Reviewing a minibinder against a bacterial ATPase

A phenylalanine on one of the target's helices marks the centre of the site on this bacterial ATPase. Beside it lie a glycine, a hydrophobic strip of sheet and a loop bearing a methionine. All structures here come from models, and binding effects are predicted by assessing those interfaces, not measured.

Target sequence: MKLVVVGNEEECLGFSLAGVEGLVVEEESMFIERMQQLFNDKEVGVIAVADRYFSLFSDRFSGVVKQRAIPAVVFIPSMDGTHHQSSLKEYLASILGIQL

Starting binder, a 65-residue minibinder: SSAEEFLAEVERIIGPEETRRLLREQLDEVRDPLERFRRRFPNLSAEEIAVVELVFMLAAYLRRQ

Predicted complex (target, then binder):
């Protein structure tokens, strides 16, 4: 079982310093494709996603996560200084329909 | 916090006993990579660095399984 980071080139290079595998994603269509690939990979137990993709992930993959215990999806800080959403807290709120 | 939330996910994935073992045993292993990460991304907050450290520790744990 392995952990894979999904982020831009700089983020993936940074995590490679600790031997962490990365999949580089630079745009939304690529994000969707790479996430689908990872959900079909039985060796992947955890996906760490740059938090800039929180809203897109919630829109396209929240149903998949609810149906599966594996892989776990967690959100990591984006390193490029763009807008970020609070990753896990807002994700749980969107799935559960609760107001934070 | 984001680090507390990530740690809760670690505990859900591997259980409380393995989580305590991870925290105790993995910290030294990730220290040098984490320092290099800090140098590459000097503007990250302490909270953000804590999340990165947890990712490093979890990834190392999973590789050994």
């Amino acid at each position: 079982m392995k952990l894979v980071v999904v982020g831009n080139e700089e983020e993936c290079l940074g995590f490679s310093l600790a031997g962490v595998e990365g999949l580089v994603v630079e745009e939304e269509s690529m994000f969707i494709e790479r996430m689908q690939q990872l959900f079909n990979d039985k060796e992947v137990g955890v996906i760490a996603v740059a938090d800039r993709y929180f809203s897109l992930f919630s829109d396209r993959f929240s149903g998949v996560v609810k149906q599966r215990a594996i892989p776990a999806v967690v959100f990591i800080p984006s390193m490029d200084g763009t807008h970020h959403q609070s990753s896990l807290k807002e994700y749980l709120a969107s799935i559960l329909g609760i107001q934070l | 916090s984001s680090a507390e939330e990530f740690l809760a996910e670690v505990e859900r994935i591997i259980g409380p006993e393995e989580t305590r073992r991870l925290l105790r045993e993995q910290l030294d292993e990730v220290r040098d990579p984490l320092e290099r990460f800090r140098r590459r991304f000097p503007n990250l907050s302490a909270e953000e660095i804590a999340v990165v450290e947890l990712v490093f520790m979890l990834a190392a744990y999973l590789r050994r399984q």

That phenylalanine is target Phe15, initially covered by binder Phe37, Val52, Val55 and Phe56. Binder helix 2 lies along the target helix, helix 3 reaches from target Pro77 to Met1, and helix 1 touches target Ala72 and Val74. Every swap is in the binder, and each variant is built from and compared with the parent, the best design so far.

1. The binder bearing Phe37Thr, Leu44Ile and Leu58Ile is predicted to engage the target far less tightly than the parent does. No reliable pose emerges. In the parent, Phe37 covers target Gly14, Phe15 and Met79, Leu44 meets Met79, and Leu58 meets target Leu3 and Val46. Glycine leaves room for a broad ring that threonine probably cannot replace, though either isoleucine may share the blame.

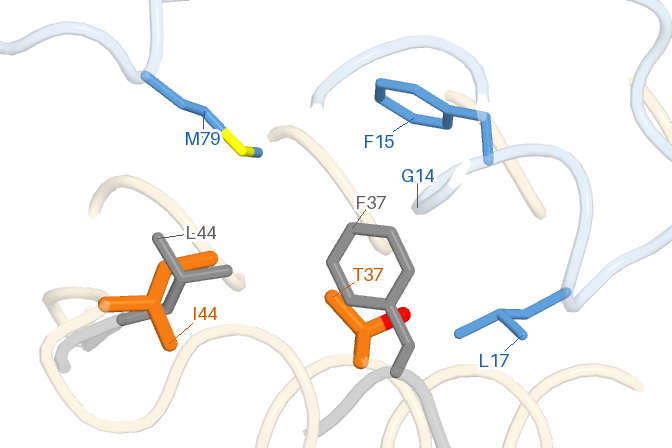
Phe37Thr and Leu44Ile near target Gly14, Phe15 and Met79, with old side chains gray, new ones orange and target residues blue. In every panel, a dashed line is a polar contact in that particular model; some don't hold up in repeat predictions, and the text doesn't count them.

2. For variant Glu5Leu, Phe41Arg and Glu48Trp, predicted affinity is far lower than the parent's. The model cannot place it with confidence. Parent Glu5 touches target Leu88, Glu48 touches target Pro77, and loop residue Phe41 lies against target Glu10, Gly14 and Met79. Arginine might pair with Glu10, but plausibly covers the glycine and methionine poorly.

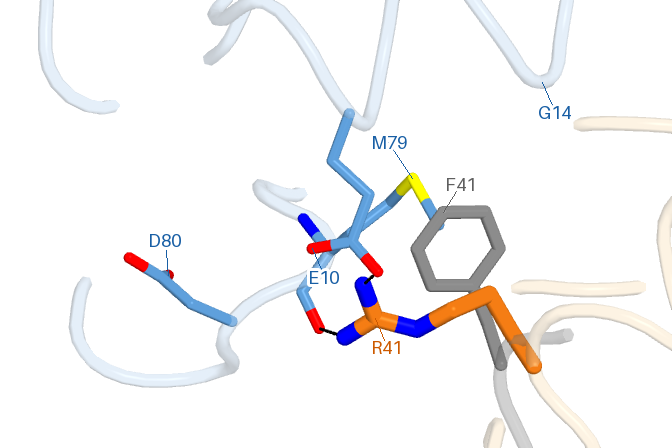
Phe41Arg near target Glu10, Gly14 and Met79.

3. In our computational screen, Ala46Pro with Glu48Arg is predicted to weaken binding. Both sit in helix 3, where position 46 makes no lasting target contact in either form. Arg48 keeps target Pro77 and adds His83, so the contacts do not explain the decline.

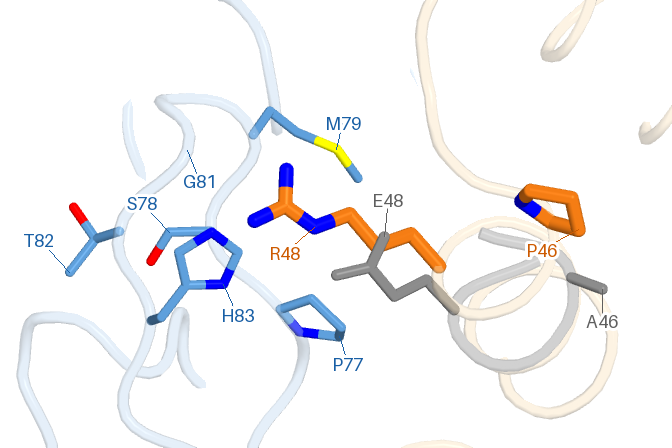
Glu48Arg and Ala46Pro near target Pro77, Met79 and His83.

4. In silico, Pro33Ala, Glu48Thr and Val51Gln should lower affinity. The binder shifts, with Ala33 still on target Ala18 and Thr48 adding target Met79 to Pro77. Gln51 retains Pro77 but loses target Ile76, suggesting that a polar amide suits this greasy spot less well than valine.

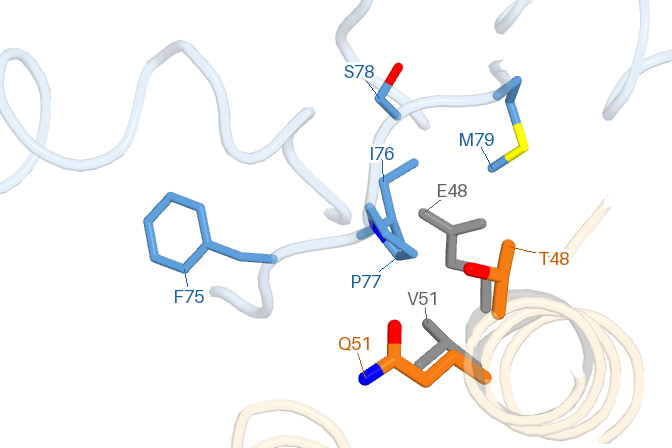
Val51Gln and Glu48Thr near target Ile76, Pro77 and Met79, with the old binder overlaid on the new pose.

5. The binder bearing Glu4Arg and Phe6Val is predicted to engage the target more tightly than the parent does. Position 4 stays clear of the target, while Val6 gives up the ring's contact with target Val74 and only grazes Phe75. Outside helix 1, binder Arg40 gains a salt bridge to target Glu10 and binder Pro33 reaches target Leu17, so the benefit may be indirect. This becomes the parent.

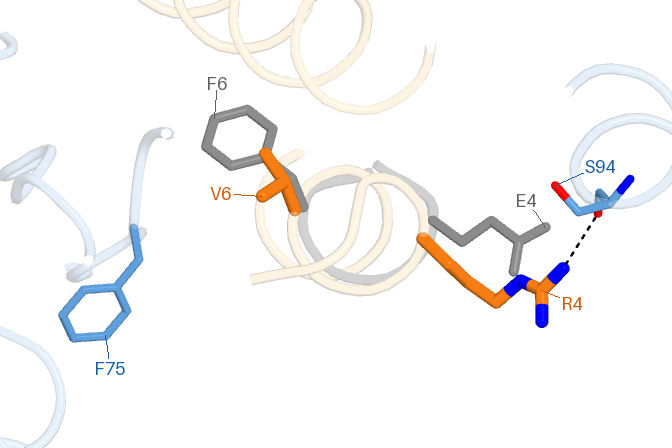
Phe6Val and Glu4Arg near target Phe75 and Ser94, with the old binder overlaid on the new pose.

6. For variant Glu11Arg and Glu48Arg, computed affinity is far lower than the parent's. Binder position 11 remains off the interface, and Arg48 touches target Pro77 just as glutamate does. The pose moves, and binder Arg36 gains a hydrogen bond to the target Leu17 backbone. These contacts leave so large a drop unexplained.

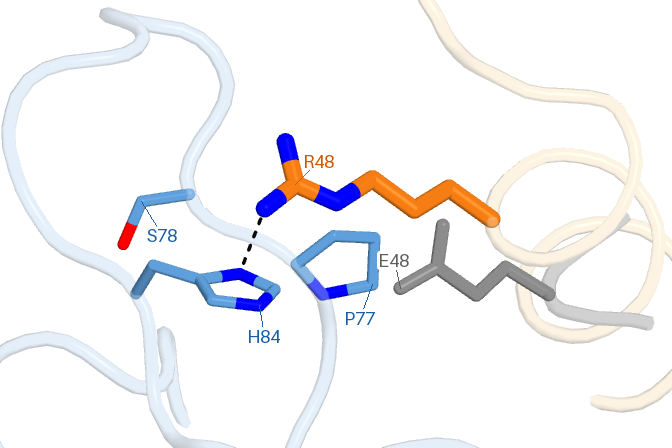
Glu48Arg near target Pro77 and Ser78, with the old binder overlaid on the new pose.

7. In the screen, Arg40Tyr with Ile49Glu is predicted to weaken binding. Tyr40, in helix 2, gives up the salt bridge to target Glu10 and spreads from Leu13 onto Gly14 and Leu17. The binder shifts, and its Arg63 loses a hydrogen bond to the target Ala18 backbone. Position 49 has no steady target contact, but a charge there could disturb the binder's own packing.

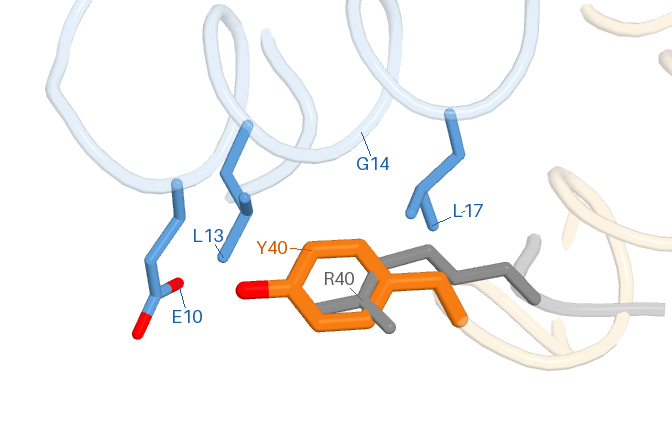
Arg40Tyr near target Glu10, Leu13, Gly14 and Leu17.

8. In silico, Arg40Tyr, Ala46Pro and Phe56Leu should raise affinity. Tyr40 again sacrifices the salt bridge, but in this shifted pose lies against target Glu10, Leu13, Gly14, Leu17 and Tyr91. Leu56 preserves the contacts with target Phe15 and Ala18, Pro46 stays clear, and binder Ser1 gains a backbone hydrogen bond to target Asp51. A flat ring plausibly suits the helix face, although variant 7 shows that its fortunes depend on the accompanying swaps. All three carry forward.

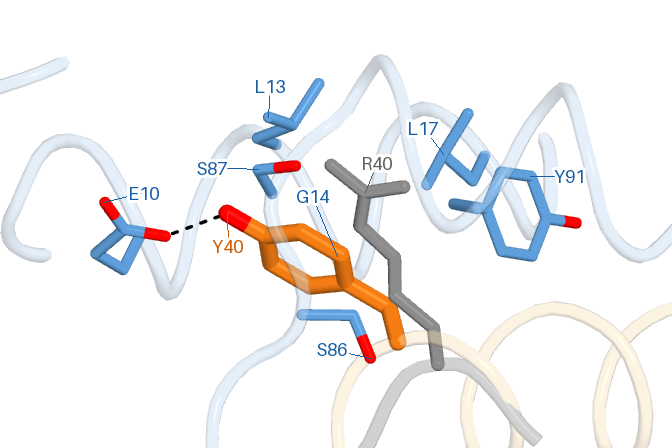
Arg40Tyr near target Leu13, Gly14, Leu17 and Tyr91, with the old binder overlaid on the new pose.

9. The binder bearing Arg36Asn, Phe37Met and Leu62Glu is expected to engage the target far less tightly than the parent does. The shorter Asn36 loses the hydrogen bond to the target Leu17 backbone, and Met37 lets go of target Met79. Near the end of helix 3, Glu62 gains a backbone hydrogen bond with target Met1 but loses Leu3. Placing a carboxylate beside target Val46 is probably costly too.

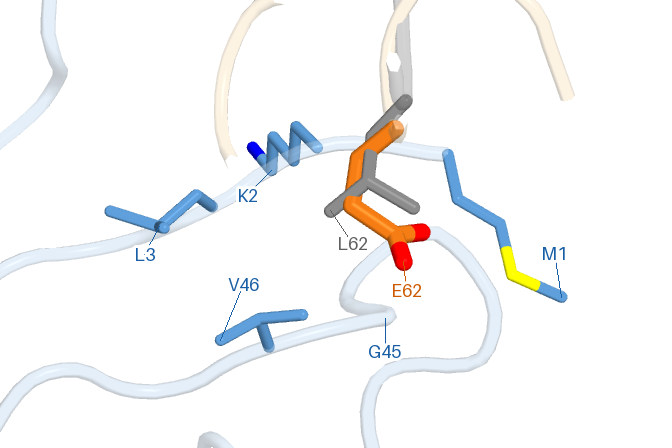
Leu62Glu near target Met1, Leu3 and Val46.

10. For variant Ser1Val, Arg36Met and Asn43Gln, predicted affinity is far lower than the parent's. Val1 still touches target Phe75 but loses serine's hydrogen bonds to target Asp51 and the Phe75 backbone. Met36 rests on target Gly14 and Leu17 without arginine's hydrogen bond, and position 43 remains marginal. The added hydrophobic surface apparently does not repay the lost polar contacts.

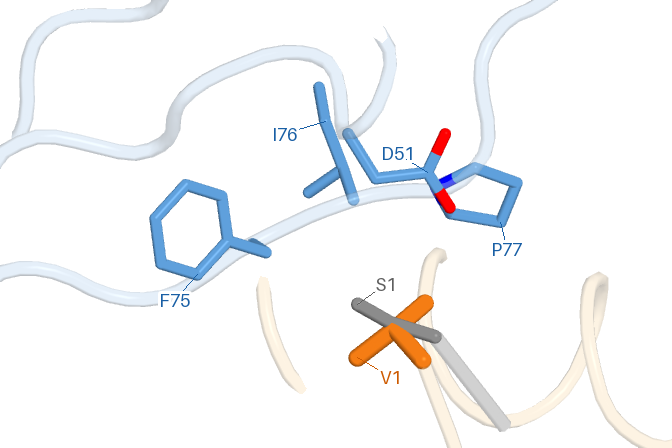
Ser1Val near target Asp51, Phe75 and Pro77.

11. In the screen, Pro33Ala, Tyr40Arg and Asn43Asp are predicted to weaken binding. The restored Arg40 only brushes target Glu10, recovering neither its former salt bridge nor the ring's broad coverage, which is a likely cost. Ala33 loosens from target Ala18, Asp43 meets target Thr82, and binder Ser1 loses its hydrogen bonds in the altered pose.

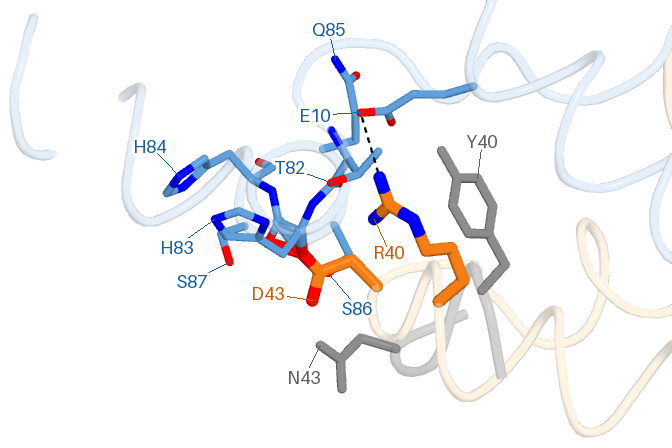
Tyr40Arg and Asn43Asp near target Glu10, Thr82 and His83.

12. In silico, Pro33Asp, Arg36Trp and Leu62Ser should lower affinity sharply. The binder moves, with Asp33 still against target Ala18 and Trp36 covering target Gly14 and Leu17 in place of arginine's hydrogen bond. Ser62 hydrogen-bonds to the target Met1 backbone but abandons Lys2, Leu3 and Val46. As in variant 9, a polar residue seems a poor substitute for this leucine, though position 36 changes both times.

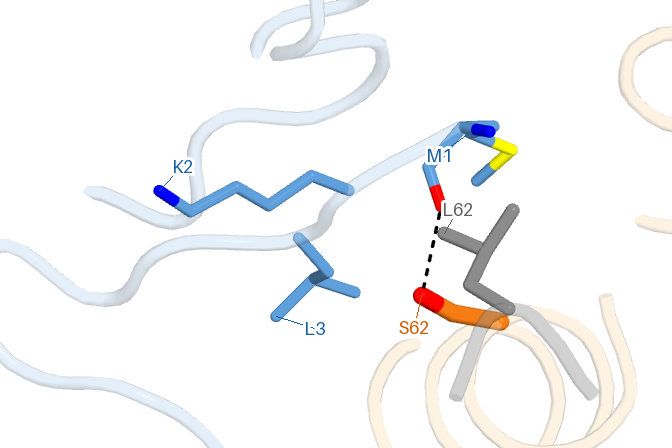
Leu62Ser near target Met1, Lys2 and Leu3, with the old binder overlaid on the new pose.

13. The binder bearing Phe37Ile and Ala59Pro is predicted to engage the target far less tightly than the parent does. There is no trustworthy pose to inspect. Isoleucine may fail to span target Gly14, Phe15, Ala18 and Met79 as the ring does. Equally, proline lacks a backbone hydrogen-bond donor and could kink helix 3 where Ala59 meets target Leu3.

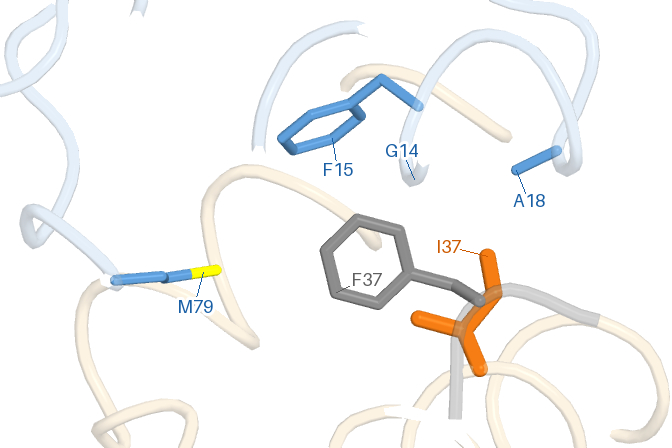
Phe37Ile near target Gly14, Phe15, Ala18 and Met79, with the variant overlaid on the parent's pose.

14. For variant Leu23Ile, Glu48Arg and Glu53Phe, computed affinity is higher than the parent's. Positions 23 and 53 stay off the interface. Arg48 keeps target Pro77, trades His83 for Met79 and Asp80, and hydrogen-bonds to the Ser78 backbone, while binder Ser45 gains hydrogen bonds to Asp80. A positive charge plausibly suits this aspartate-bearing loop. Arg48 makes none of those new contacts in variants 3 and 6, so its setting probably matters. This is the new parent.

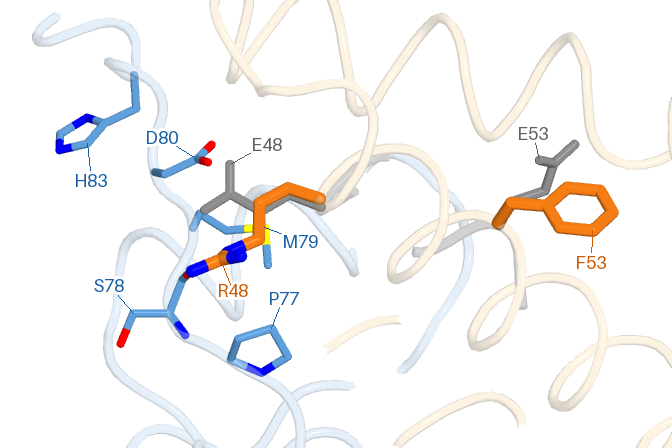
Glu48Arg and Glu53Phe near target Pro77, Ser78, Met79 and Asp80.

15. In the screen, Pro33Trp, Tyr40Leu and Pro42Ala are predicted to weaken binding greatly. The model finds no convincing placement. Parent Tyr40 now spans target Glu10, Leu13, Gly14, Leu17 and His83, a surface leucine may be too small to cover. Tryptophan could also crowd target Ala18, and losing Pro42, which skims target Thr82 and His84, could loosen the binder's loop.

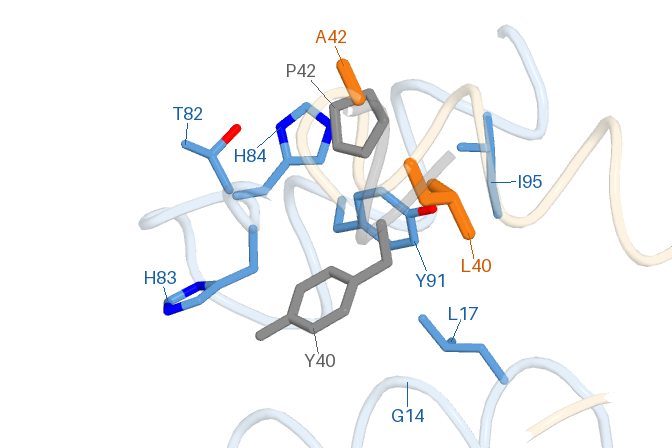
Tyr40Leu and Pro42Ala near target Gly14, Leu17 and His83, with the variant overlaid on the parent's pose.

16. In silico, Pro33Leu, Arg48Glu and Leu58Gln should lower affinity substantially. In a displaced pose, Leu33 keeps target Ala18, but Glu48 retains only target Pro77, losing Ser78, Met79 and Asp80. Gln58 holds target Leu3 and loses Val46. Both ends of helix 3 thus give up contacts, and either could account for the drop.

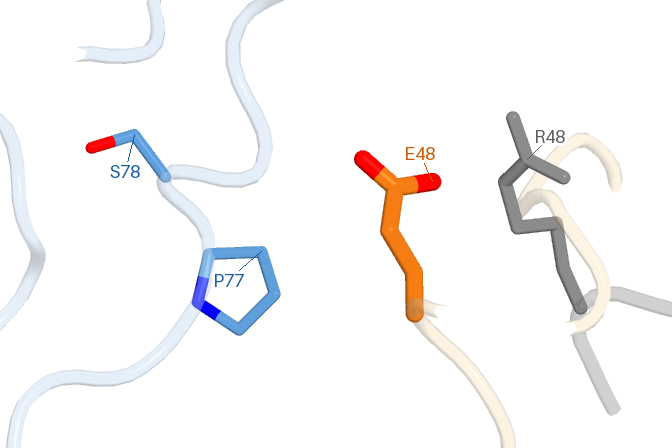
Arg48Glu near target Pro77 and Ser78, with the old binder overlaid on the new pose.

17. The binder bearing Leu44Tyr and Arg48Leu is expected to engage the target far less tightly than the parent does. Its pose is too uncertain to read. Tyrosine may be too bulky where Leu44 meets target Met79, and leucine at 48 offers neither a side-chain donor for the target Ser78 backbone nor a charge to complement Asp80.

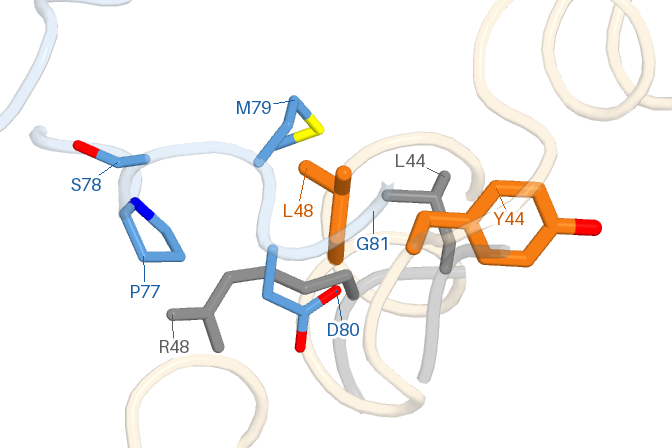
Arg48Leu and Leu44Tyr near target Ser78, Met79 and Asp80, with the variant overlaid on the parent's pose.

18. For variant Arg12Glu and Tyr40Trp, predicted affinity is lower than the parent's. Glu12 loses a faint touch on target Ala72 and Val73. Trp40 keeps target Leu13, Gly14 and Leu17 and hydrogen-bonds to the Glu10 backbone, but loses His83 and the backbone bond with His84. The larger ring seems to fit the target helix at the expense of the loop.

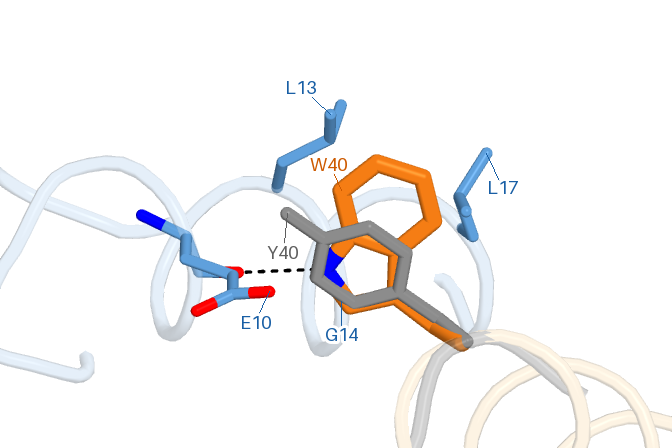
Tyr40Trp near target Glu10, Leu13, Gly14 and Leu17.

The best design overall is variant 14, with a confidently modelled interface and far stronger predicted binding than the start. It carries Glu4Arg, Phe6Val, Leu23Ile, Arg40Tyr, Ala46Pro, Glu48Arg, Glu53Phe and Phe56Leu.

Final binder: SSAREVLAEVERIIGPEETRRLIREQLDEVRDPLERFRRYFPNLSPERIAVVFLVLMLAAYLRRQ

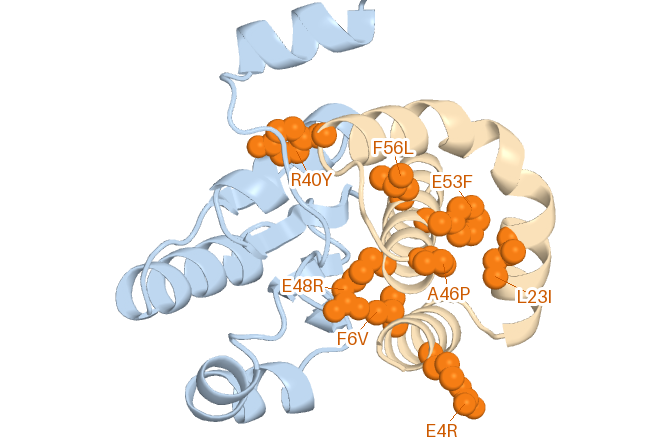
The final complex, with the target pale blue, the binder pale orange and side chains that differ from the start as orange spheres.

Because every variant combines swaps, preferences at single positions remain inferences. The predictions favor aromatic rings on the target helix around Gly14: binder Phe37 bridging to target Phe15 and Met79, Tyr40 bridging to target His83, and Phe41 between target Glu10 and Met79. Binder Arg36 supplies a hydrogen bond to the target Leu17 backbone.

Along helix 3 they favor aliphatic side chains: Val51 on target Ile76 and Pro77, Val52 and Val55 on target Phe15, Leu56 on target Ala18, and Leu58 and Leu62 on target Leu3 and Val46. The target loop takes both kinds of chemistry, with binder Leu44 on Met79 and binder Ser45 and Arg48 at Asp80, provided the pose lets the arginine reach.

The predictions argue against giving up the rings at binder positions 37 and 41, replacing Tyr40 or Arg36, putting polar residues at 51, 58 or 62, and placing proline in the middle of helix 3.